A small nonpolar patch ringed by charges poses a double problem for a binder, which must cover the patch while accommodating polar groups that are otherwise satisfied by water. The site considered here, on the bacillithiol system redox-active protein YtxJ from a Planctomycetota bacterium, is of this kind: a proline, an isoleucine and a phenylalanine lie among arginines, histidines and a glutamate. All structures and effects on binding described here are computed, and are best read as plausible estimates that no measurement has tested.

The target sequence is MTDNVDLPRLSSSEELAGLLELSRERPVMIFKHSTRCPISSFAEREFMDYVPAAAARGVHCVMVLVVEDRQLSLELAEALGVRHQSPQAILVKDRVAAWNDSHERVTSSALERAEAG

The starting design, a 63-residue minibinder with four helices, is SPFRRWFNNLSEEEKKEELEKYIGHMEELKRLKEEGGDPDEIKDMASSMTEEDMKVMEEYLNK

In silico complex, binder last:
């Protein structure tokens, strides 16, 4: 039931362009997730714990599957100038990456601190 | 580590699910290296888990 929270998955270059434009209006928090990696499972739980309150604050949260959509994941890294990693969270404001972090450092509290700062 | 604490608090069924992901990840990485796969993909896969994270999984696998 709660796993059915509508978290959009980025799946095309057109959607990426739209996401960057949206970041001019509201903060965007992107989570790059690997479906094949336990540390990414940990980070996914942390990200999903962050999402409800963040969405209520107006943050647009979105997921990218780095195995299934590798080319898009690399396009995202190039567009934002952030080295491709997974798991990785990236905060986007005004079309630029304002913050990113990776691996076990992707926690609910880190996401909240990045958003606030 | 936050990953170690999180993993240790999973149910046994959830731990087995994560172990299956780990084994698949390591098998695919090995296959790519042996078959001469894309060096960048190999690097990305190899760097997705730290040595500590792998140690947590290996400890469980060997129990």
């Amino acid at each position: 039931m709660t796993d059915n929270v509508d978290l959009p998955r980025l799946s095309s270059s057109e959607e990426l362009a739209g996401l960057l434009e949206l970041s001019r209006e509201r903060p965007v928090m992107i989570f790059k997730h690997s479906t094949r990696c336990p540390i990414s499972s940990f980070a996914e739980r942390e990200f999903m714990d962050y999402v409800p309150a963040a969405a209520a604050r107006g943050v647009h949260c979105v997921m990218v599957l780095v195995v299934e959509d590798r080319q898009l994941s690399l396009e995202l890294a190039e567009a934002l100038g952030v080295r491709h990693q997974s798991p990785q969270a990236i905060l986007v404001k005004d079309r630029v990456a304002a913050w990113n972090d990776s691996h076990e450092r992707v926690t609910s509290s880190a996401l909240e601190r990045a958003e606030a700062g | 580590s936050p990953f170690r604490r999180w993993f240790n608090n999973l149910s046994e069924e959830e731990k087995k699910e994560e172990l299956e992901k780990y084994i698949g990840h390591m098998e695919e990485l090995k296959r790519l290296k042996e078959e001469g796969g894309d060096p960048d993909e190999i690097k990305d896969m190899a760097s997705s888990m730290t040595e500590e994270d792998m140690k947590v999984m290996e400890e469980y696998l060997n129990k």

In the starting complex, the binder's first helix lays P2, F3 and W6 against the target's F42, while its second helix hydrogen bonds to the target's S41 through E18 and K21. The third helix faces the target's R70, H84 and H103, and the fourth rests on the target's P38 and I39. Each trial makes one or two replacements in the binder and is compared with the running best, initially this design.

The first trial is K21Y/M57L, and by the model's reckoning this variant is a much weaker binder than the running best. Beforehand, K21 and M57 both lie against the target's P38, and the lysine also hydrogen bonds to the target's S41. Afterwards the binder cannot be placed with confidence, so there are no new contacts to interpret. Both replacements exchange a flexible chain for a less adaptable shape, but neither can be singled out.

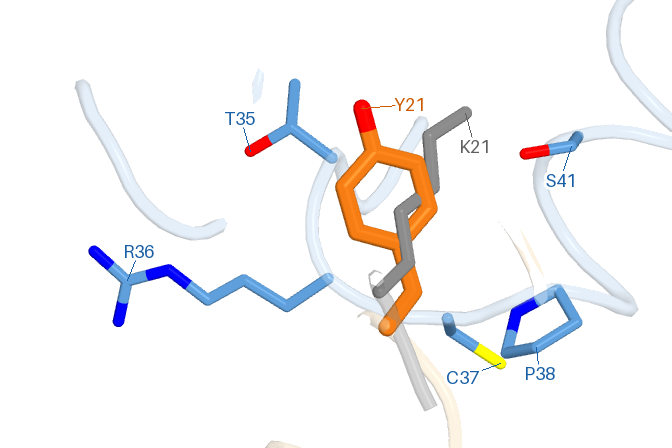
K21Y is shown near the target's R36, P38 and S41, with the old side chain gray, the new one orange and target residues blue, as in the other close-ups. In every panel, a dashed line is a polar contact in that particular model; the text counts only contacts that most of the models share.

With H25Q, affinity for the target is expected to increase. H25, in the second helix, only grazes the target's R36, whereas glutamine settles against the target's C37. The binder's K21 now reaches the target's R36, and its D44 trades a salt bridge with the target's R70 for a hydrogen bond to the target's H103. A flexible amide plausibly fits beside this loop better than a ring does. H25Q is carried forward.

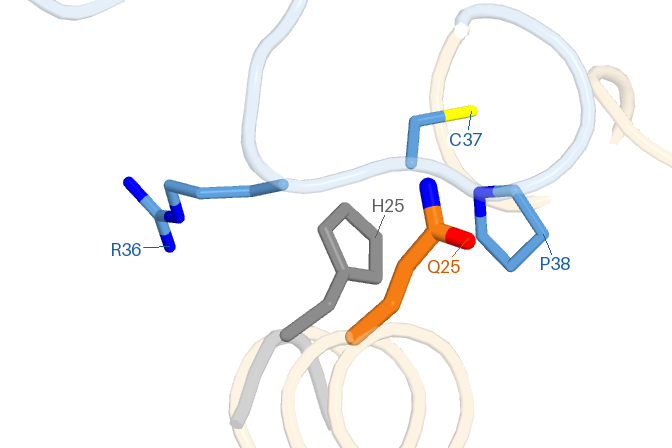
H25Q is shown with the target's R36, C37 and P38.

Relative to the running best, K21Q greatly weakens the predicted association. Glutamine preserves both the contact with the target's P38 and the hydrogen bond to its S41, but no longer lies along its R36. That hydrogen bond is evidently insufficient by itself, and the length of lysine, its positive charge or both may matter.

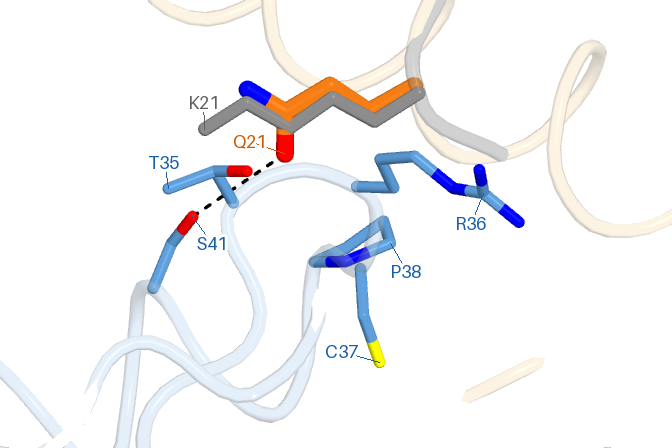
K21Q is shown with the target's R36, P38 and S41.

The E41V/S48K variant, altered in the third helix, is modelled as a far weaker binder. Position 41 has only marginal contact with the target's R70 as either residue. S48 skirts the target's C37, I39, S86, H103 and E104, and lysine makes similarly faint contacts, while the binder's D44 loses its hydrogen bond to the target's H103. A long charged chain may be awkward in such confined surroundings, though the contacts do not establish this or clear the valine.

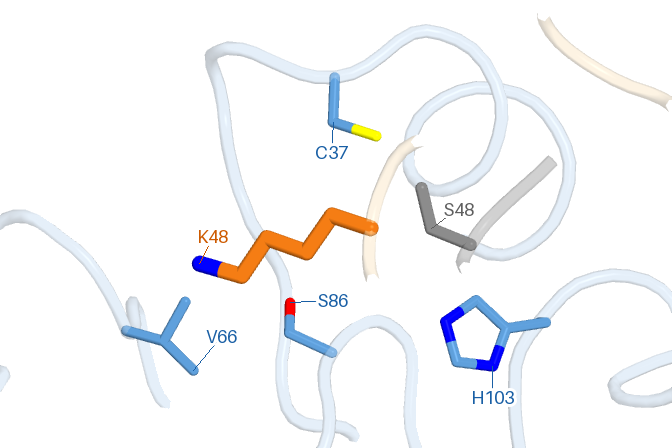
S48K is shown with the target's C37, V66, S86 and H103.

In the event of E41Y/S47D, predicted affinity rises. Tyrosine lies against the target's R70, which glutamate scarcely reached. Aspartate, replacing a serine with little contact, forms a salt bridge with the target's R83 and a backbone hydrogen bond to its H103. The binder's D44 also recovers its salt bridge with the target's R70. An aromatic ring and a carboxylate are both suitable partners for arginine, so either could contribute, and both are carried forward.

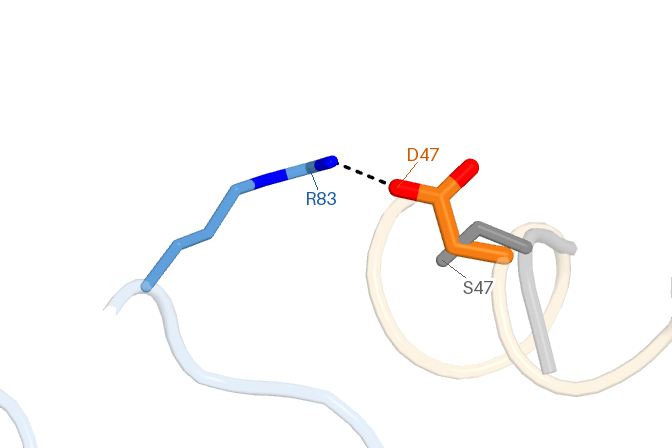
S47D is shown with the target's R83, with the old binder superimposed on the new pose.

Against this new running best, Y22H/D53S strengthens the computed association. Position 22 remains at the fringe of the target's P38. In the fourth helix, D53 lies on the target's I39 but holds its negative charge near the target's E104. Serine keeps the contact without the charge, and the binder's T50 gains a hydrogen bond to that glutamate. Relief of repulsion is an attractive explanation, although the replacements are not separated here. The pair is carried forward.

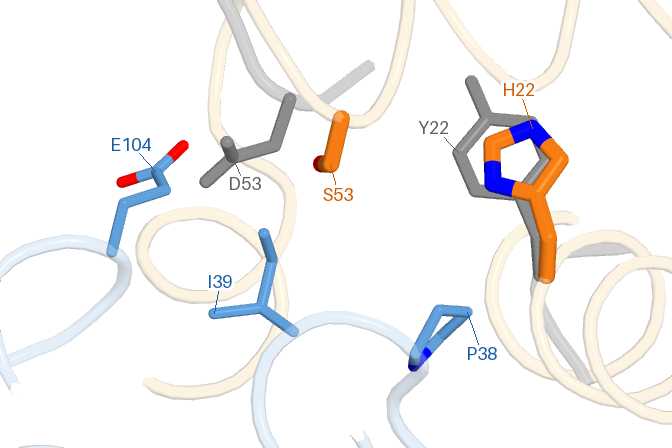
D53S and Y22H are shown with the target's P38, I39 and E104.

By the model's reckoning, the H22Y/K33I variant is about as good a binder as the running best, which is retained. The restored tyrosine only brushes the target's P38, as histidine does, and position 33 has no stable contact as lysine or isoleucine. Unless the two effects cancel, this points to D53S as the more useful half of the preceding trial.

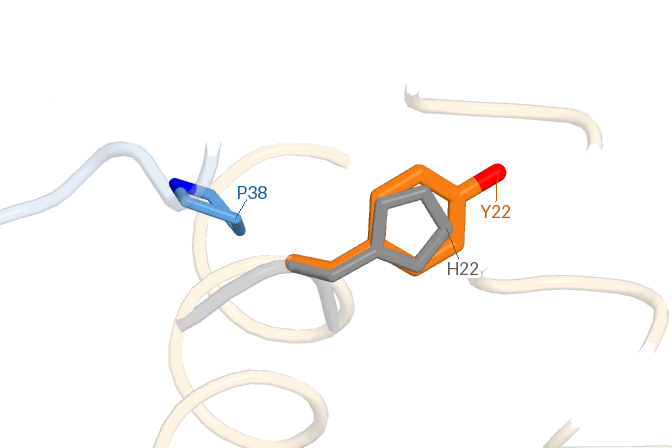
H22Y is shown with the target's P38.

With L19K/G24D, affinity is expected to stay roughly where it is. Both positions belong to the second helix, but neither engages the target before or after replacement. The new charges presumably lie too far from the interface to matter, and they are not kept.

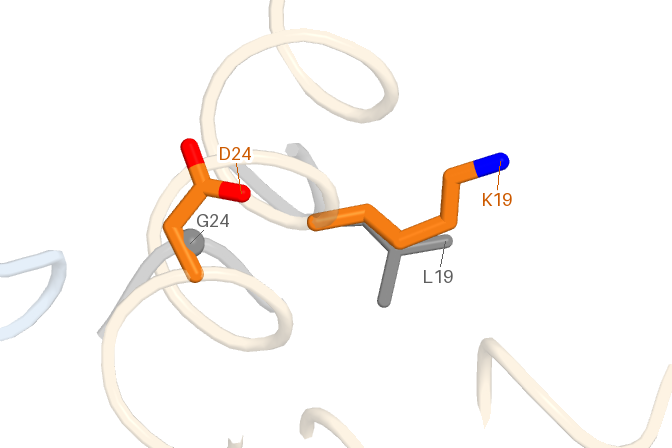
L19K and G24D are shown, with no target residue near enough to draw.

Relative to the running best, F3Y/K21L sharply weakens the modelled association. F3 spans the target's P38, I39 and F42, whereas tyrosine loses the proline. Leucine still touches that proline, but gives up the target's R36 and cannot hydrogen bond to its S41. The binder's E18 loses its bond to S41 as well. Adding a hydroxyl at the nonpolar patch and removing an amine beside the serine could each be costly.

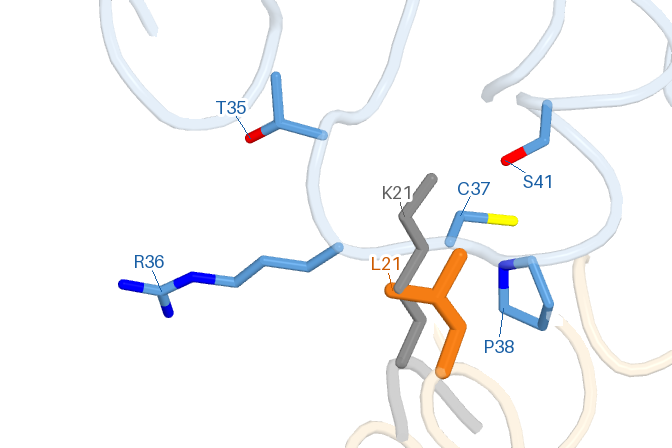
K21L is shown with the target's R36, P38 and S41.

The E13K variant is predicted to bind about as well as the running best and is not adopted. Neither side chain at this position, early in the second helix, makes a lasting contact with the target, which probably explains the tolerance of a charge reversal. A new contact between the binder's E52 and the target's E104 brings no evident benefit.

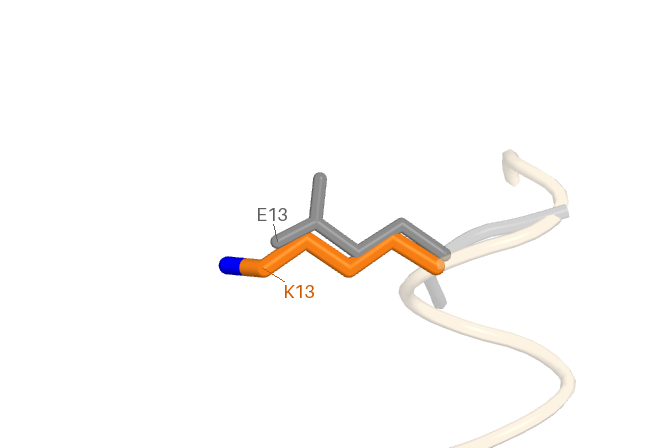
E13K is shown, with no target residue within drawing distance.

In the event of E18R/E52P, computed affinity falls steeply. E18 ordinarily hydrogen bonds to the target's S41, while E52, in the fourth helix, lies at the margin of the target's E104. The variant yields no reliable arrangement of the complex. Arginine removes a hydrogen bond acceptor and brings positive charge toward an arginine-rich surface, and proline may disturb its helix, but these explanations remain conjectural.

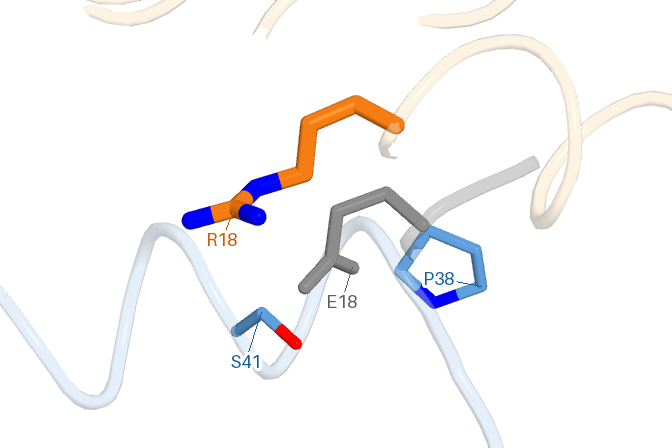
E18R is shown with the target's P38 and S41.

Compared with the running best, E28P/Y41I greatly weakens the predicted association. Proline loses the slight contact that E28 has with the target's R36, while isoleucine rests on the target's R70 as tyrosine does. Such small changes do not account for the result. Proline lacks the backbone NH needed within a helix and may distort the second one, although a cost from the branched isoleucine cannot be excluded.

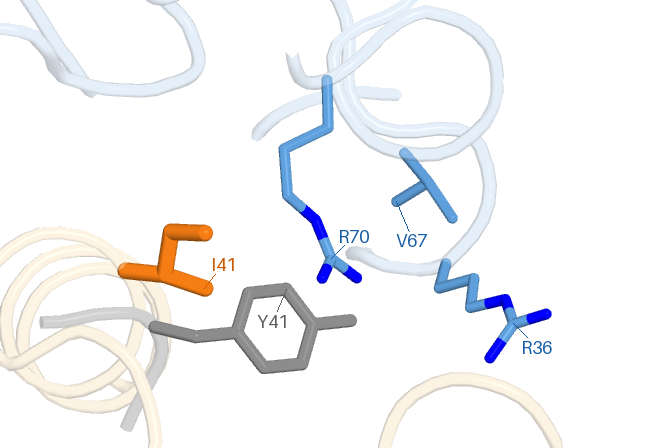
Y41I is shown with the target's R36, V67 and R70.

By the model's reckoning, the P2L/F3E variant is a much weaker binder than the running best. Both positions leave the target's F42: leucine ends up just within reach of the target's G81, and glutamate abandons the nonpolar patch for a salt bridge with the target's R83. The binder's D44 and T50 also lose their polar links to the target's R70 and E104. The new ion pair appears to be poor compensation for so much lost contact.

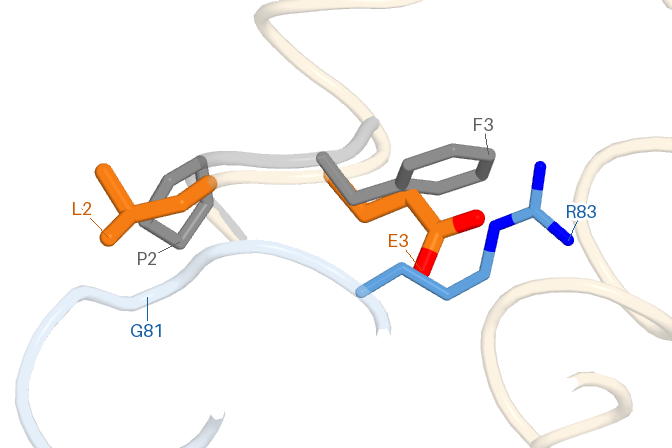
F3E and P2L are shown with the target's G81 and R83, with the old binder overlaid on the new pose.

With D40E, little change in affinity is expected, and the running best stands. This third-helix position is only loosely in touch with the target's R70. The extra methylene preserves the charge without drawing it into a salt bridge, so the interface is essentially the same.

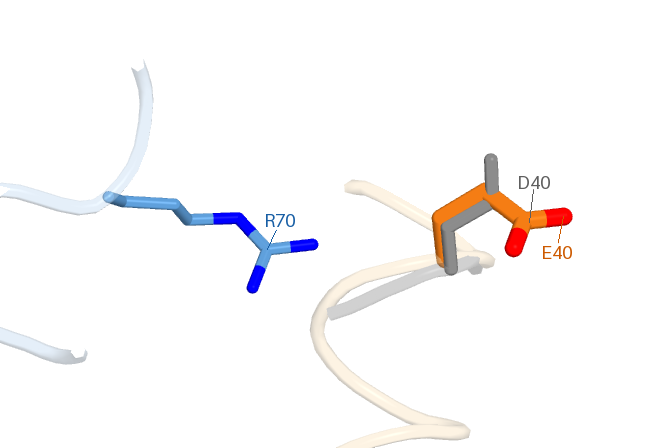
D40E is shown with the target's R70.

Relative to the running best, K21R weakens the modelled association. Arginine lies along the target's R36, C37 and P38, but hydrogen bonds to the backbone of the target's T35 in place of S41. The binder's E28 also gains a salt bridge with the target's R36, so added contacts do not guarantee improvement. The loss is smaller than with glutamine, suggesting that length and charge go some way here, while only lysine combines them with the bond to the serine.

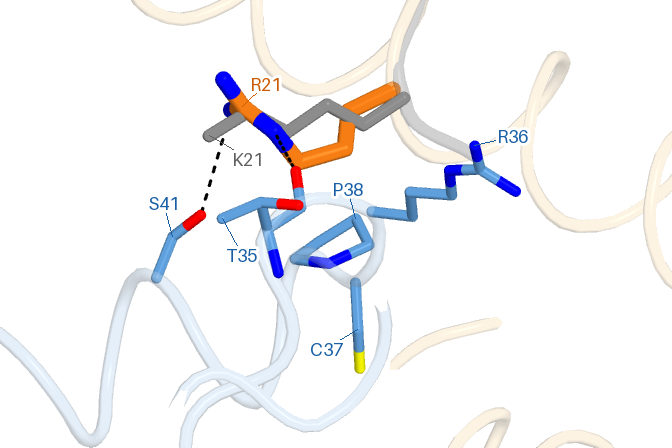
K21R is shown with the target's T35, R36, C37, P38 and S41.

The P2A/Y41E variant is computed to be about as good a binder as the running best and does not displace it. Alanine takes over the contact of proline with the target's F42, and glutamate that of tyrosine with its R70. Neither ring seems essential. This hints that S47D supplies much of the earlier gain from E41Y/S47D, though no trial isolates it.

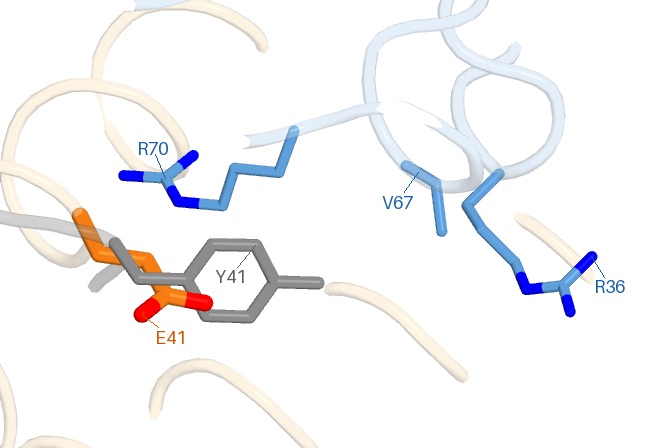
Y41E is shown with the target's R36, V67 and R70.

In the event of E18K/Q25P, predicted affinity drops markedly. Lysine loses the hydrogen bond of E18 to the target's S41 and brings a like charge close to the target's R45. Proline keeps the contact of Q25 with the target's R36 but loses its C37, and the binder's D47 and T50 lose their polar links to the target's R83 and E104. Charge repulsion and a disturbed second helix are both credible causes.

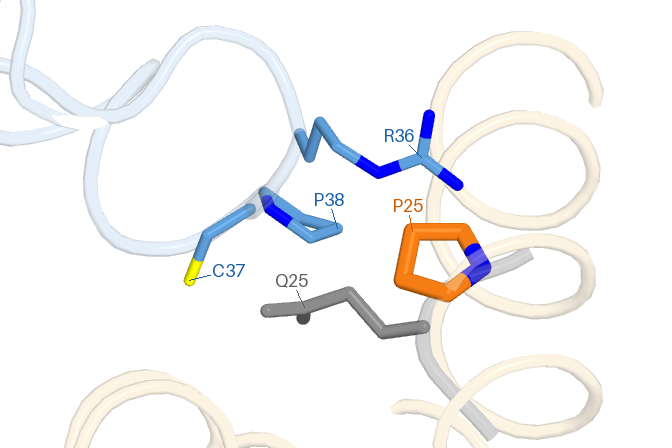
Q25P is shown with the target's R36, C37 and P38.

Set against the running best, Q25K/E52F greatly weakens the computed association. Lysine touches the target's R36 and C37 as glutamine does, but now places a positive charge beside the arginine. Phenylalanine moves position 52 from the edge of the target's E104 onto its P38. The binder shifts, and its F3 and K21 both lose that proline, so the new ring may be competing with established contacts. The two effects cannot be disentangled.

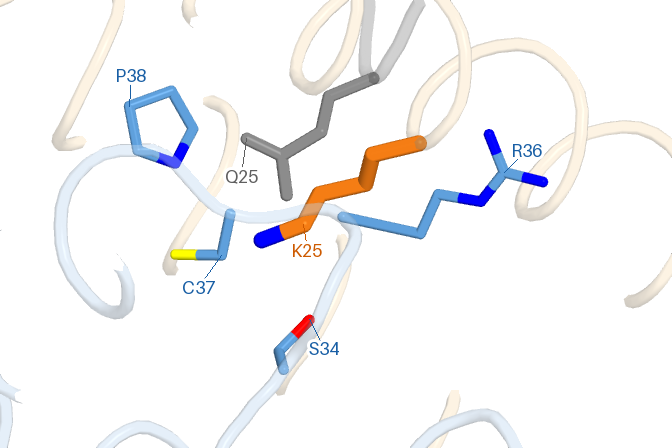
Q25K is shown with the target's S34, R36, C37 and P38.

By the model's reckoning, the F3L/D47F variant is a far weaker binder than the running best. Leucine keeps the target's F42 and reaches its E104, but loses the P38 and I39 that phenylalanine covers. At position 47, the salt bridge with the target's R83 gives way to a glancing contact with its H103. Both new residues are hydrophobic, yet one seems too small for the patch and the other ill suited to a charged partner.

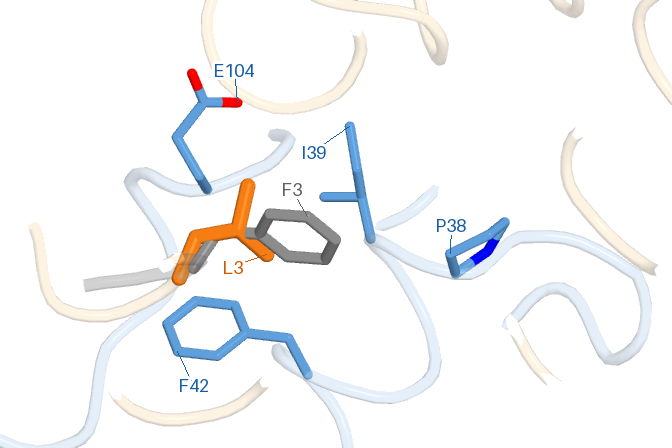
F3L is shown with the target's P38, I39, F42 and E104.

The best design overall is the one reached with Y22H/D53S, and it carries Y22H/H25Q/E41Y/S47D/D53S relative to the start. It is predicted to bind far better than the starting design, with a confidently modelled interface.

Its sequence is SPFRRWFNNLSEEEKKEELEKHIGQMEELKRLKEEGGDPDYIKDMADSMTEESMKVMEEYLNK

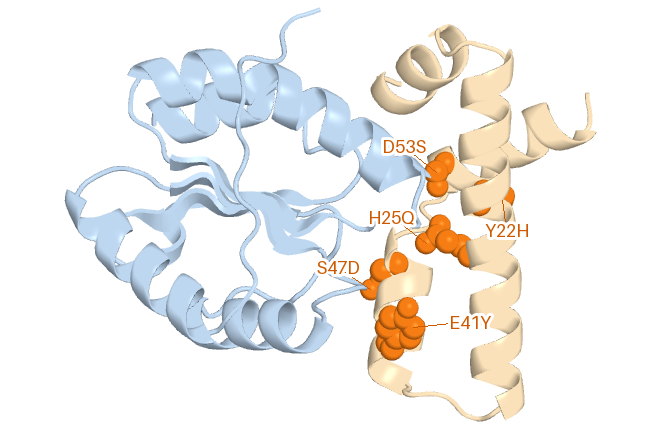
The whole final complex is shown with the target pale blue, the binder pale orange and the side chains that differ from the start as orange spheres.

The predictions favor a binder that covers the target's P38, I39 and F42 with nonpolar groups. Here the binder's F3 spans all three, supported by W6 and M57, and every variant that replaces F3 fares much worse, although each carries a second change. Beside this patch, the clearest preferences are for lysine at binder position 21, reaching the target's R36, P38 and S41, and for glutamine over histidine at position 25, against the target's R36 and C37. Both rest on single replacements. Paired replacements also favor keeping glutamate at position 18 to accept a hydrogen bond from the target's S41.

Around the rim, the predictions favor matching the local charge: aspartates at binder positions 44 and 47 opposite the target's R70 and R83, and a small neutral residue at 53, with T50 hydrogen bonding to the target's E104. Binder positions 2, 22, 40 and 41 allow some variation, as do those away from the interface. The features to avoid, inferred largely from paired replacements, are positive charge at 18, bulky side chains at 48 and 52, new prolines within helices, and any new contact gained at the expense of the central nonpolar packing.